# An antibody Fv against a mitomycin resistance protein

The target is a bacterial mitomycin resistance protein.

Target sequence: MLTNLTALPNIGKAIASDLMAIGIDSSDDLKGKDPQKVFNDLKTVMGHRHDPCVYYTLLSVKHFIDTGESLPWWKFTAKGKADLASSARRTS

Starting Fv, numbered sequentially along each chain: VH: QVQLVESGGGLIQPGGSLRLSCAVSGFNIDDYLMTWVRQAPGKGLEWVSVIIDEEDFDYADSVVGRFTISRDNSKNTLYLQMNSLRAEDTAVYYCASGDEENYKHTGFDYWGQGTLVTVSS VL: DIQMTQSPSTLSASVGDRVTITCRASQSIKHDLAWYQQKPGKAPKLLIYDGDDLQSGVPSRFSGSGSGTEFTLTISSLQPDDFATYYCQQRVFFSYSTFGQGTKVDIK

A model of the two together, with the target as the first chain:
């Protein structure tokens, strides 16, 4: 549901709509999900908009779900860059 | 109340340097994306640079290698160091940002009134 | 890069007219578009964010519509305070942005 998703930290209307397009309609649908798998699933829906900042946003959402703490997405750039670099190394 | 105040503009010859400042009150710049936008006289708005933190920043192609964005969180001040200035850099320079909820949406809620940089022989 | 094209570049209108300004993106930006009003010698003022959301304190005669690549700013009944230049802005990536070239609304 768009209103439920946009209540999450760093989630705006466009990313909420993208999440709904892959079957994620609420914060409950994100519990226990791997943020990197969600990020990868978003690729076909987002096309050129599928940017690393989307992954940093998903990390911030997982942090909020796990701890209740709302942080800006850029607090997750170090972990996000490390995660994405590790994945790219495996495929190259 | 949120206030952004640019300073440091003026008249400079081509090849010269200027440092712009944006003093911020009403929020801590460490918690926001801080942006420079410029507007040549009679022309439209042009994004110039953004700083997220000391390791994450970006520049428009027209200024990369010549301009440096930085900040001093203890003074709550954003800077733009402009080197190797050219006539086409003549513009009013604005600092801009969104509020904390702006991480969710696309607009810049906060703008300074701008500082004029004129690059002329 | 995502190019933003506004039309028209200039329009003339009378108080009370319905005014429509169009902004087209070279690639889909979904909902990630803002509209600004700017008067001579002043900083831009945010009117609309996320395509169709009205900023606090902005009169309800302003509205935004569209998604994807085509967006419209509408002023339902033009007022004297509305003669200004209007800019659209895309911000698909939080660290990068592009503005349209502007639309000047002049008194007829």
């Amino acid at each position: 549901m768009l209103t439920n998703l946009t209540a999450l930290p760093n989630i705006g209307k466009a990313i909420a709509s993208d999440l709904m397009a892959i079957g994620i309609d609420s914060s409950d649908d994100l519990k226990g999900k791997d943020p990197q798998k969600v990020f990868n699933d978003l690729k076909t829906v987002m096309g050129h908009r599928h940017d690393p900042c989307v992954y940093y946003t998903l990390l911030s959402v997982k942090h909020f779900i796990d701890t209740g703490e709302s942080l800006p997405w850029w607090k997750f750039t170090a972990k996000g860059k490390a995660d994405l670099a590790s994945s790219a190394r495996r495929t190259s | 109340q949120v206030q952004l105040v640019e300073s440091g503009g003026g008249l400079i010859q081509p090849g010269g340097s200027l440092r712009l400042s944006c003093a911020v009150s009403g929020f801590n710049i460490d918690d926001y994306l801080m942006t420079w936008v410029r507007q040549a006289p009679g022309k439209g708005l042009e994004w110039v640079s953004v700083i997220i933190d000391e390791e994450d920043f970006d520049y428009a192609d027209s200024v990369v290698g010549r301009f440096t964005i930085s900040r001093d969180n203890s003074k709550n001040t954003l800077y733009l160091q402009m080197n190797s200035l050219r006539a086409e850099d003549t513009a009013v320079y604005y600092c801009a940002s969104g509020d904390e909820e702006n991480y969710k949406h696309t607009g810049f809620d906060y703008w300074g009134q701008g500082t004029l940089v004129t690059v002329s022989s | 890069d995502i190019q933003m094209t506004q039309s028209p570049s200039t329009l003339s209108a009378s108080v009370g007219d319905r005014v429509t300004i169009t902004c087209r993106a070279s690639q889909s930006i979904k909902h990630d578009l803002a509209w600004y009003q700017q008067k001579p010698g002043k900083a831009p003022k945010l009117l609309i964010y996320d395509g169709d959301d009205l900023q606090s304190g902005v009169p309800s005669r302003f509205s935004g519509s569209g998604s994807g690549t085509e967006f419209t700013l509408t002023i339902s009944s033009l007022q004297p305070d509305d003669f200004a230049t209007y800019y659209c802005q895309q911000r698909v990536f939080f660290s990068y942005s592009t503005f349209g070239q502007g639309t000047k609304v002049d008194i007829k």

All structures and binding changes described here are computed predictions, not measurements.

## 1. VH I52W with VL Q27N and F94I

VH I52 lies against target W73 and W74, VL Q27 against H48, and VL F94 against W73. For this mutant, the predicted affinity declines, and the starting design remains the current lead.

VH W52 meets the same tryptophans and VL I94 adds target C53, but the shorter VL N27 only grazes H48. A backbone hydrogen bond forms between VH D31 and target W74, while one between VL D50 and K13 disappears. No single substitution can be blamed.

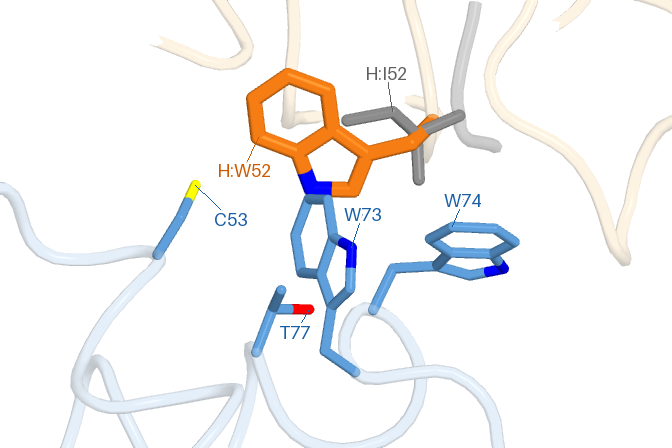
VH I52W near target C53, W73, W74 and T77, with the old side chain gray, the new one orange and target residues blue. The close-ups each come from a single predicted structure, whose polar contacts are dashed; the text goes by what most predictions agree on, which may be fewer bonds.

## 2. VL H31Y

VL H31, in CDR-L1, rests on the helical target residues K13 and A14. Once H31Y is made, the binder is expected to grip the target more tightly, and this mutant becomes the current lead.

Tyrosine keeps the same partners. Its larger ring probably covers the alanine methyl and the lysine's hydrocarbon stem more fully.

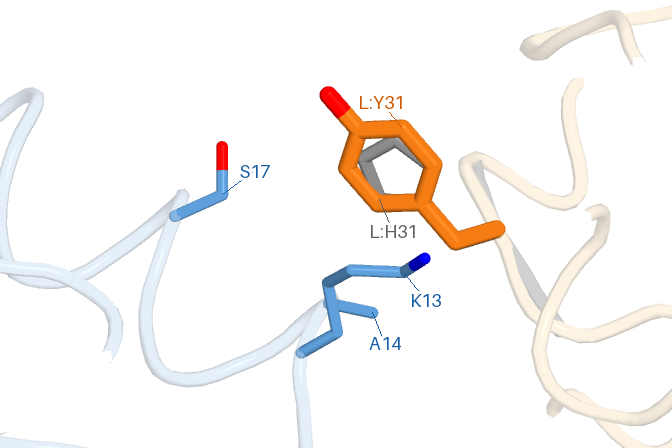
VL H31Y beside target K13, A14 and S17.

## 3. VH L33P

VH L33, in CDR-H1, contacts target W74. With L33P, the modelled binder holds the target just as firmly, so the current lead is unchanged.

Proline also meets W74, suggesting that a compact nonpolar ring serves as well as leucine here.

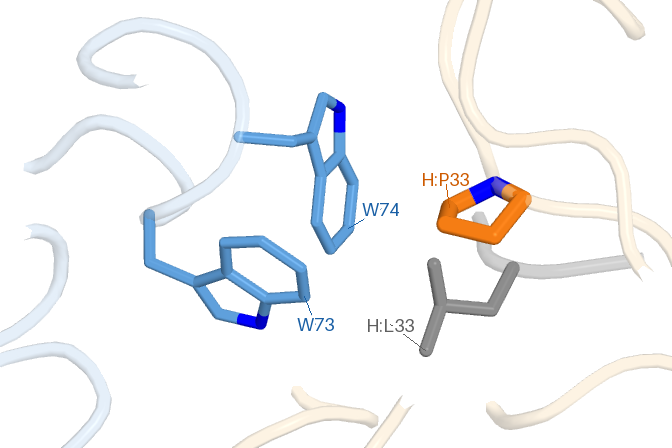
VH L33P beside target W73 and W74.

## 4. VH D56N

VH D56, in CDR-H2, forms a salt bridge with target K81. With D56N in place, predicted binding is about the same as for the current lead, which is retained.

The neutral asparagine gives up the bridge and merely brushes target T77, and VH L33 loses touch with W74. The ion pair seems to contribute little, as is common when water competes for both charges.

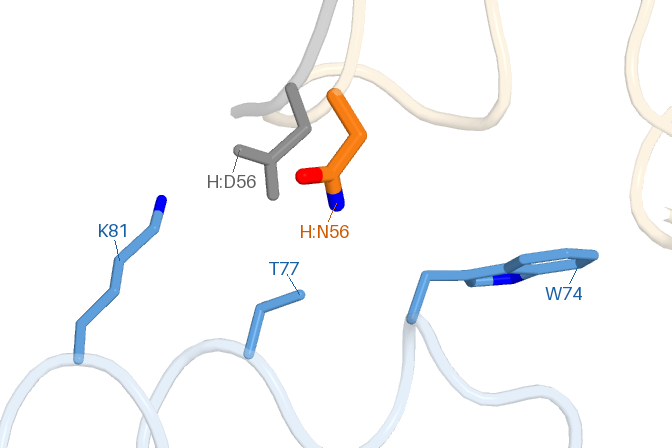
VH D56N with target W74, T77 and K81.

## 5. VH L33P, D53T and Y103W with VL K30A

VH L33 contacts target W74, VH D53 grazes T77, and VH Y103 lies against N10, I15, T57 and W73. VL K30 touches target A14 and R49, hydrogen-bonds to S17 and pairs with D18. The computed effect on binding is positive, and all four substitutions enter the current lead.

VH W103 settles against target S70, L71, P72 and W74. VH P33 and T53 both meet W74, and VH K104 gains G12. VL A30 keeps A14 and R49, shedding the lysine's polar bonds along with its positive charge beside R49. Better packing around W74 and reduced repulsion are both plausible causes, though neither is isolated.

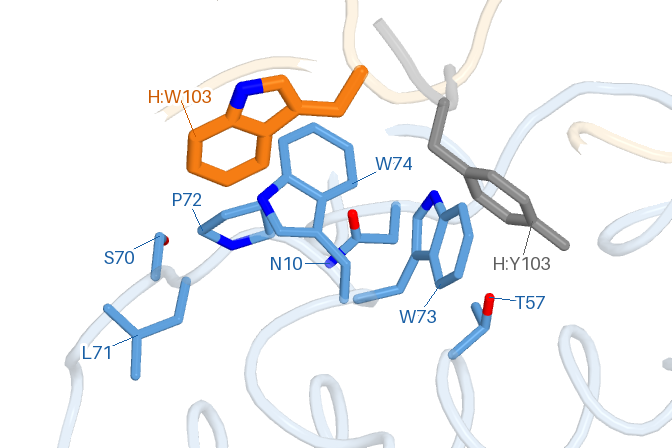
VH Y103W with target N10, T57, S70, L71, P72, W73 and W74.

## 6. VH D56G with VL Q27V, Y31W and F93H

VH D56 pairs with target K81. In VL, Q27 contacts target H48, Y31 covers K13 and A14, and F93 lies against H48, R49 and D51. For this mutant, the predicted affinity declines, and it is set aside.

VH G56 has no lasting contact. VL V27 keeps H48, W31 extends to S17, and H93 hydrogen-bonds to target D51 and the H48 backbone. Those bonds may not repay the cost of stripping water from histidine, although the other substitutions could equally be responsible.

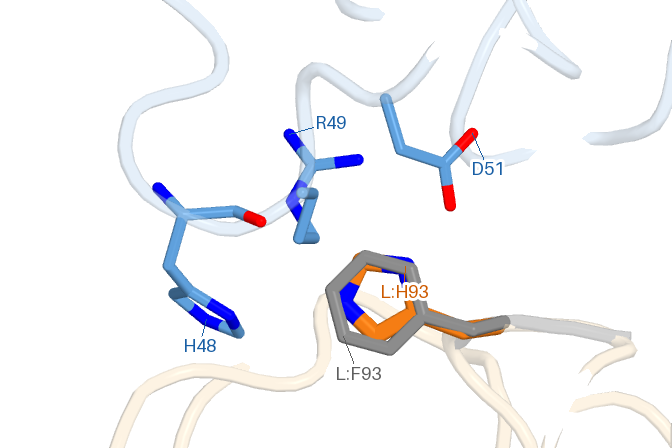
VL F93H beside target H48, R49 and D51.

## 7. VH Y32Q, D58F and K104H

VH Y32 skims target W74, and VH D58 has no lasting contact. VH K104 lies along target N10, I11 and G12 and hydrogen-bonds to the T6 backbone. Once these substitutions are made, the binder is expected to grip more tightly, and the mutant becomes the current lead.

VH Q32 and F58 stay peripheral. VH H104 keeps the N10–G12 loop without the T6 bond, and VH W103 gains a backbone hydrogen bond to target W73. CDR-H3 may be better seated, but the credit belongs to the set.

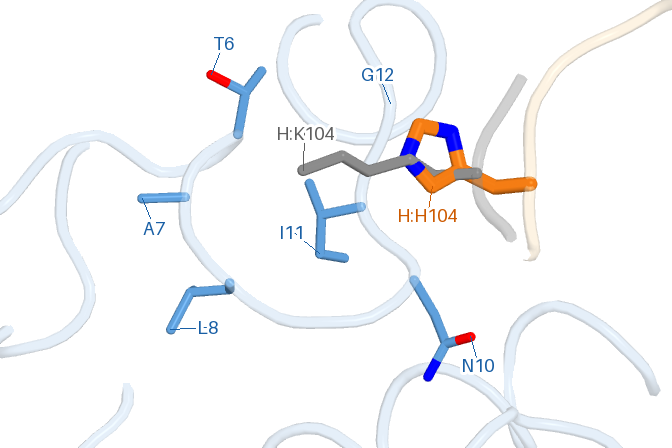
VH K104H with target T6, A7, L8, N10, I11 and G12.

## 8. VH I29V, F57I and T106Q

None of VH I29, F57 and T106 touches the target consistently. With these substitutions, the modelled binder holds the target just as firmly, and the current lead stands.

The replacements also stay clear of the target, which probably explains the tolerance. VH Q32 moves against target W74 without evident benefit.

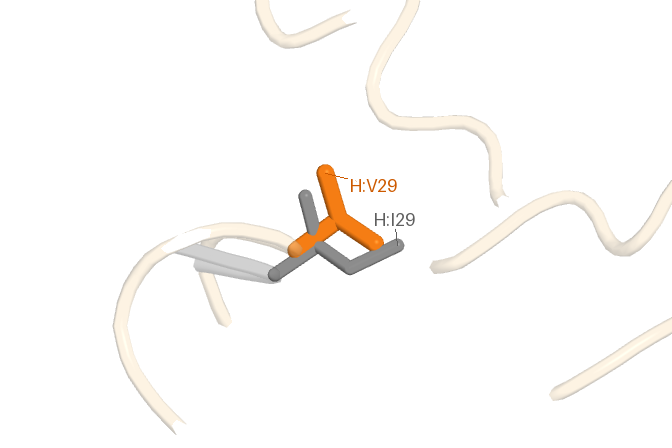
VH I29V, with no target residue close enough to be drawn.

## 9. VL S28T, A30F and D50E

VL S28 and D50 make backbone hydrogen bonds with target H48 and K13, respectively, and VL A30 touches R49. With the substitutions in place, predicted binding is weaker than for the current lead, which is kept.

Both bonds survive. VL E50 engages K13 further and VL F30 spreads over A14, S17 and R49, yet VH H104 loses target I11. The added bulk may shift the Fv at the expense of CDR-H3.

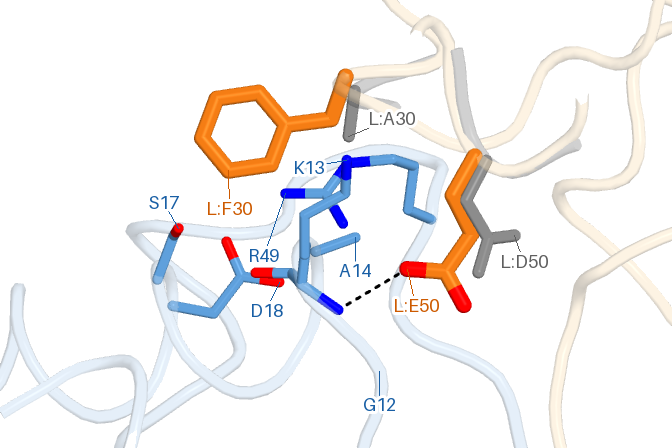
VL A30F and D50E with target G12, K13, A14, S17, D18 and R49.

## 10. VH P33I, F57I and W103P

VH P33 contacts target W74, while VH F57 lies outside the interface. VH W103 covers target S70, L71, P72 and W74 and makes a backbone hydrogen bond with W73. The computed effect on binding is neutral, and the substitutions are not adopted.

VH I57 remains uninvolved, and VH P103 retains only P72 and W74. VH I33 reaches both W73 and W74, which may compensate. Alternatively, nonpolar contact with P72 and W74 may be most of what position 103 needs.

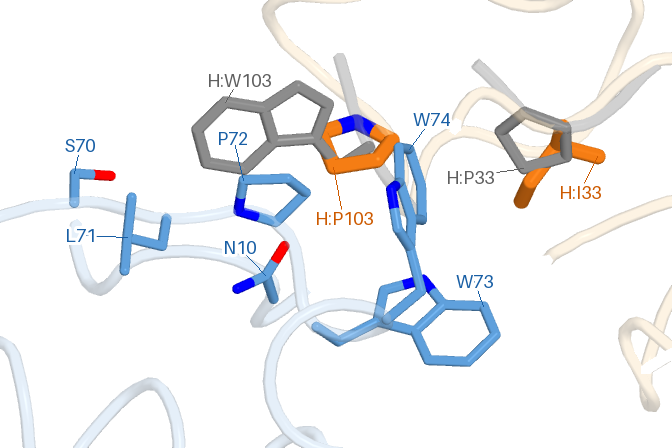
VH W103P and P33I with target N10, S70, L71, P72, W73 and W74.

## 11. VH D31N and D56E with VL V92L

VH D31 grazes target W74, VH D56 pairs with K81, and VL V92 rests against R49. For this mutant, the predicted affinity declines, leaving the current lead in place.

Each replacement keeps the same interaction, including the salt bridge, so the contacts do not explain the loss.

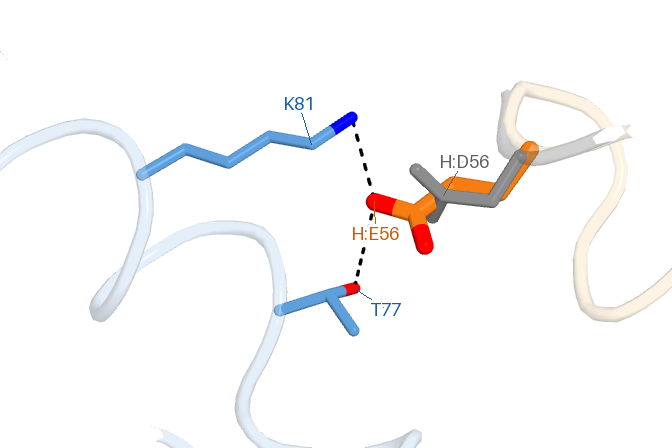
VH D56E near target T77 and K81.

## 12. VL F94P

VL F94, in CDR-L3, lies against target W73. Once F94P is made, the binder is expected to grip about as tightly as the current lead, which is retained.

Proline contacts target C53 as well as W73, and VH W103 picks up N10. An aromatic ring thus appears dispensable at VL position 94.

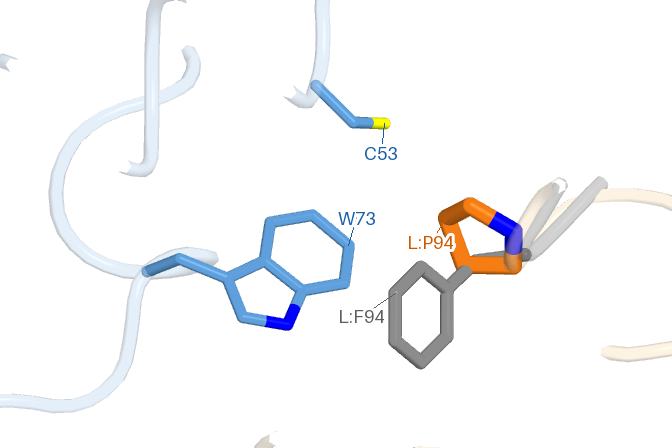
VL F94P beside target C53 and W73.

## 13. VH D31N and W103S with VL S28N and D52E

VH D31 skims target W74, and VH W103 spans S70 through W74. VL S28 bonds through its backbone to target H48, and VL D52 pairs with K13. With these substitutions, the modelled binder holds the target less firmly, and they are dropped.

Both VL interactions persist, and VH N31 gains a backbone hydrogen bond to W74. VH S103 hydrogen-bonds to target N10 and still touches W74, but loses S70, L71, P72 and the W73 bond. Uncovering P72, which proline still covers in mutant 10, is a plausible cause.

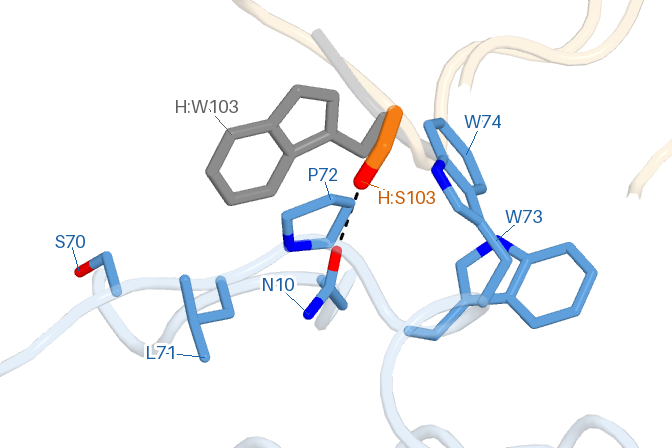
VH W103S with target N10, S70, L71, P72, W73 and W74.

## 14. VH T53L with VL I29T, A30Y and D52Y

VH T53 lightly touches target W74 and T77. VL I29 grazes target R49, VL A30 rests against it, and VL D52 pairs with K13. With the substitutions in place, predicted binding is far weaker than for the current lead, which stays.

VH L53, D31 and Q32 engage W74, VL T29 brushes A14, and VL Y30 keeps R49. However, VL Y52 forfeits the salt bridge, VH W103 loses its W73 bond, and VH H104 loses I11 and G12. As in mutant 9, a large ring at VL position 30 accompanies a loosened CDR-H3, and the missing ion pair may compound the damage.

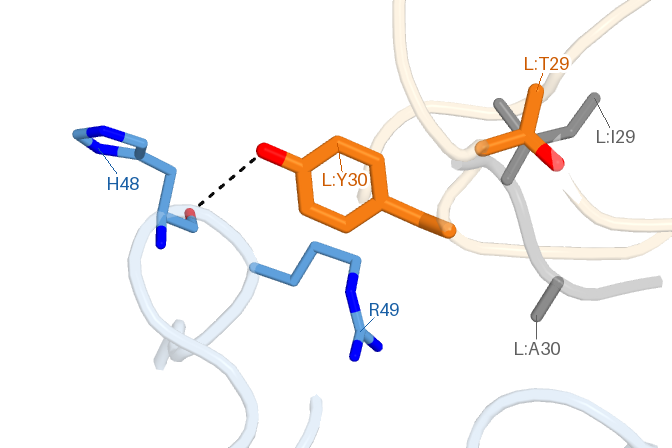
VL A30Y and I29T near target H48 and R49, with the old binder laid onto the new pose.

## 15. VH D56E with VL D50N and F94R

VH D56 pairs with target K81, VL D50 makes a backbone hydrogen bond with K13, and VL F94 contacts W73. The computed effect of these substitutions on binding is negative, so the current lead is kept.

The salt bridge and K13 bond remain. VL R94 lies against target C53 and W73, while VH W103 gains N10 but loses its W73 bond. Placing a charge on this nonpolar patch may be costly, though VH D56E also features in mutant 11.

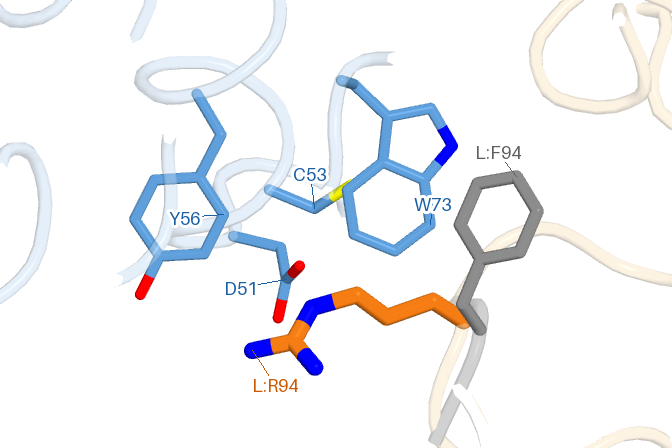
VL F94R with target D51, C53, Y56 and W73.

## What the target favors

The best design is mutant 7, predicted to bind far better than the starting Fv. It carries VH Y32Q, L33P, D53T, D58F, Y103W and K104H, with VL K30A and H31Y.

Final sequence: VH: QVQLVESGGGLIQPGGSLRLSCAVSGFNIDDQPMTWVRQAPGKGLEWVSVIITEEDFFYADSVVGRFTISRDNSKNTLYLQMNSLRAEDTAVYYCASGDEENWHHTGFDYWGQGTLVTVSS VL: DIQMTQSPSTLSASVGDRVTITCRASQSIAYDLAWYQQKPGKAPKLLIYDGDDLQSGVPSRFSGSGSGTEFTLTISSLQPDDFATYYCQQRVFFSYSTFGQGTKVDIK

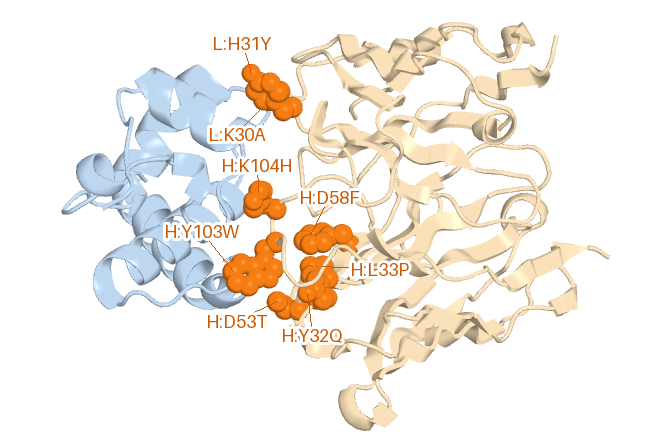
The final complex, with the target pale blue, the binder pale orange and side chains that differ from the start as orange spheres.

The predictions favor nonpolar cover for target P72, W73 and W74, supplied by VH P33, I52 and W103 and VL F94. Proline is tolerated at VH 103 and VL 94. VH H104 lies along the target's N10–G12 loop.

At target K13 and A14, they favor tyrosine at VL 31, the only gain traced to a single substitution, with VL D50 bonding to K13 and D52 and D53 pairing with its charge. The target's H48–D51 loop is held by VL Q27, the S28 backbone, V92, F93 and a small, uncharged residue at position 30. The salt bridge from VH D56 to target K81 appears optional.

The predictions argue against large rings at VL 30, serine at VH 103, arginine at VL 94, glutamate at VH 56 and removal of the charge at VL 52, though each warning comes from combined substitutions. Extra hydrogen bonds alone are a poor guide, since several mutants gain them and are still predicted to bind more weakly.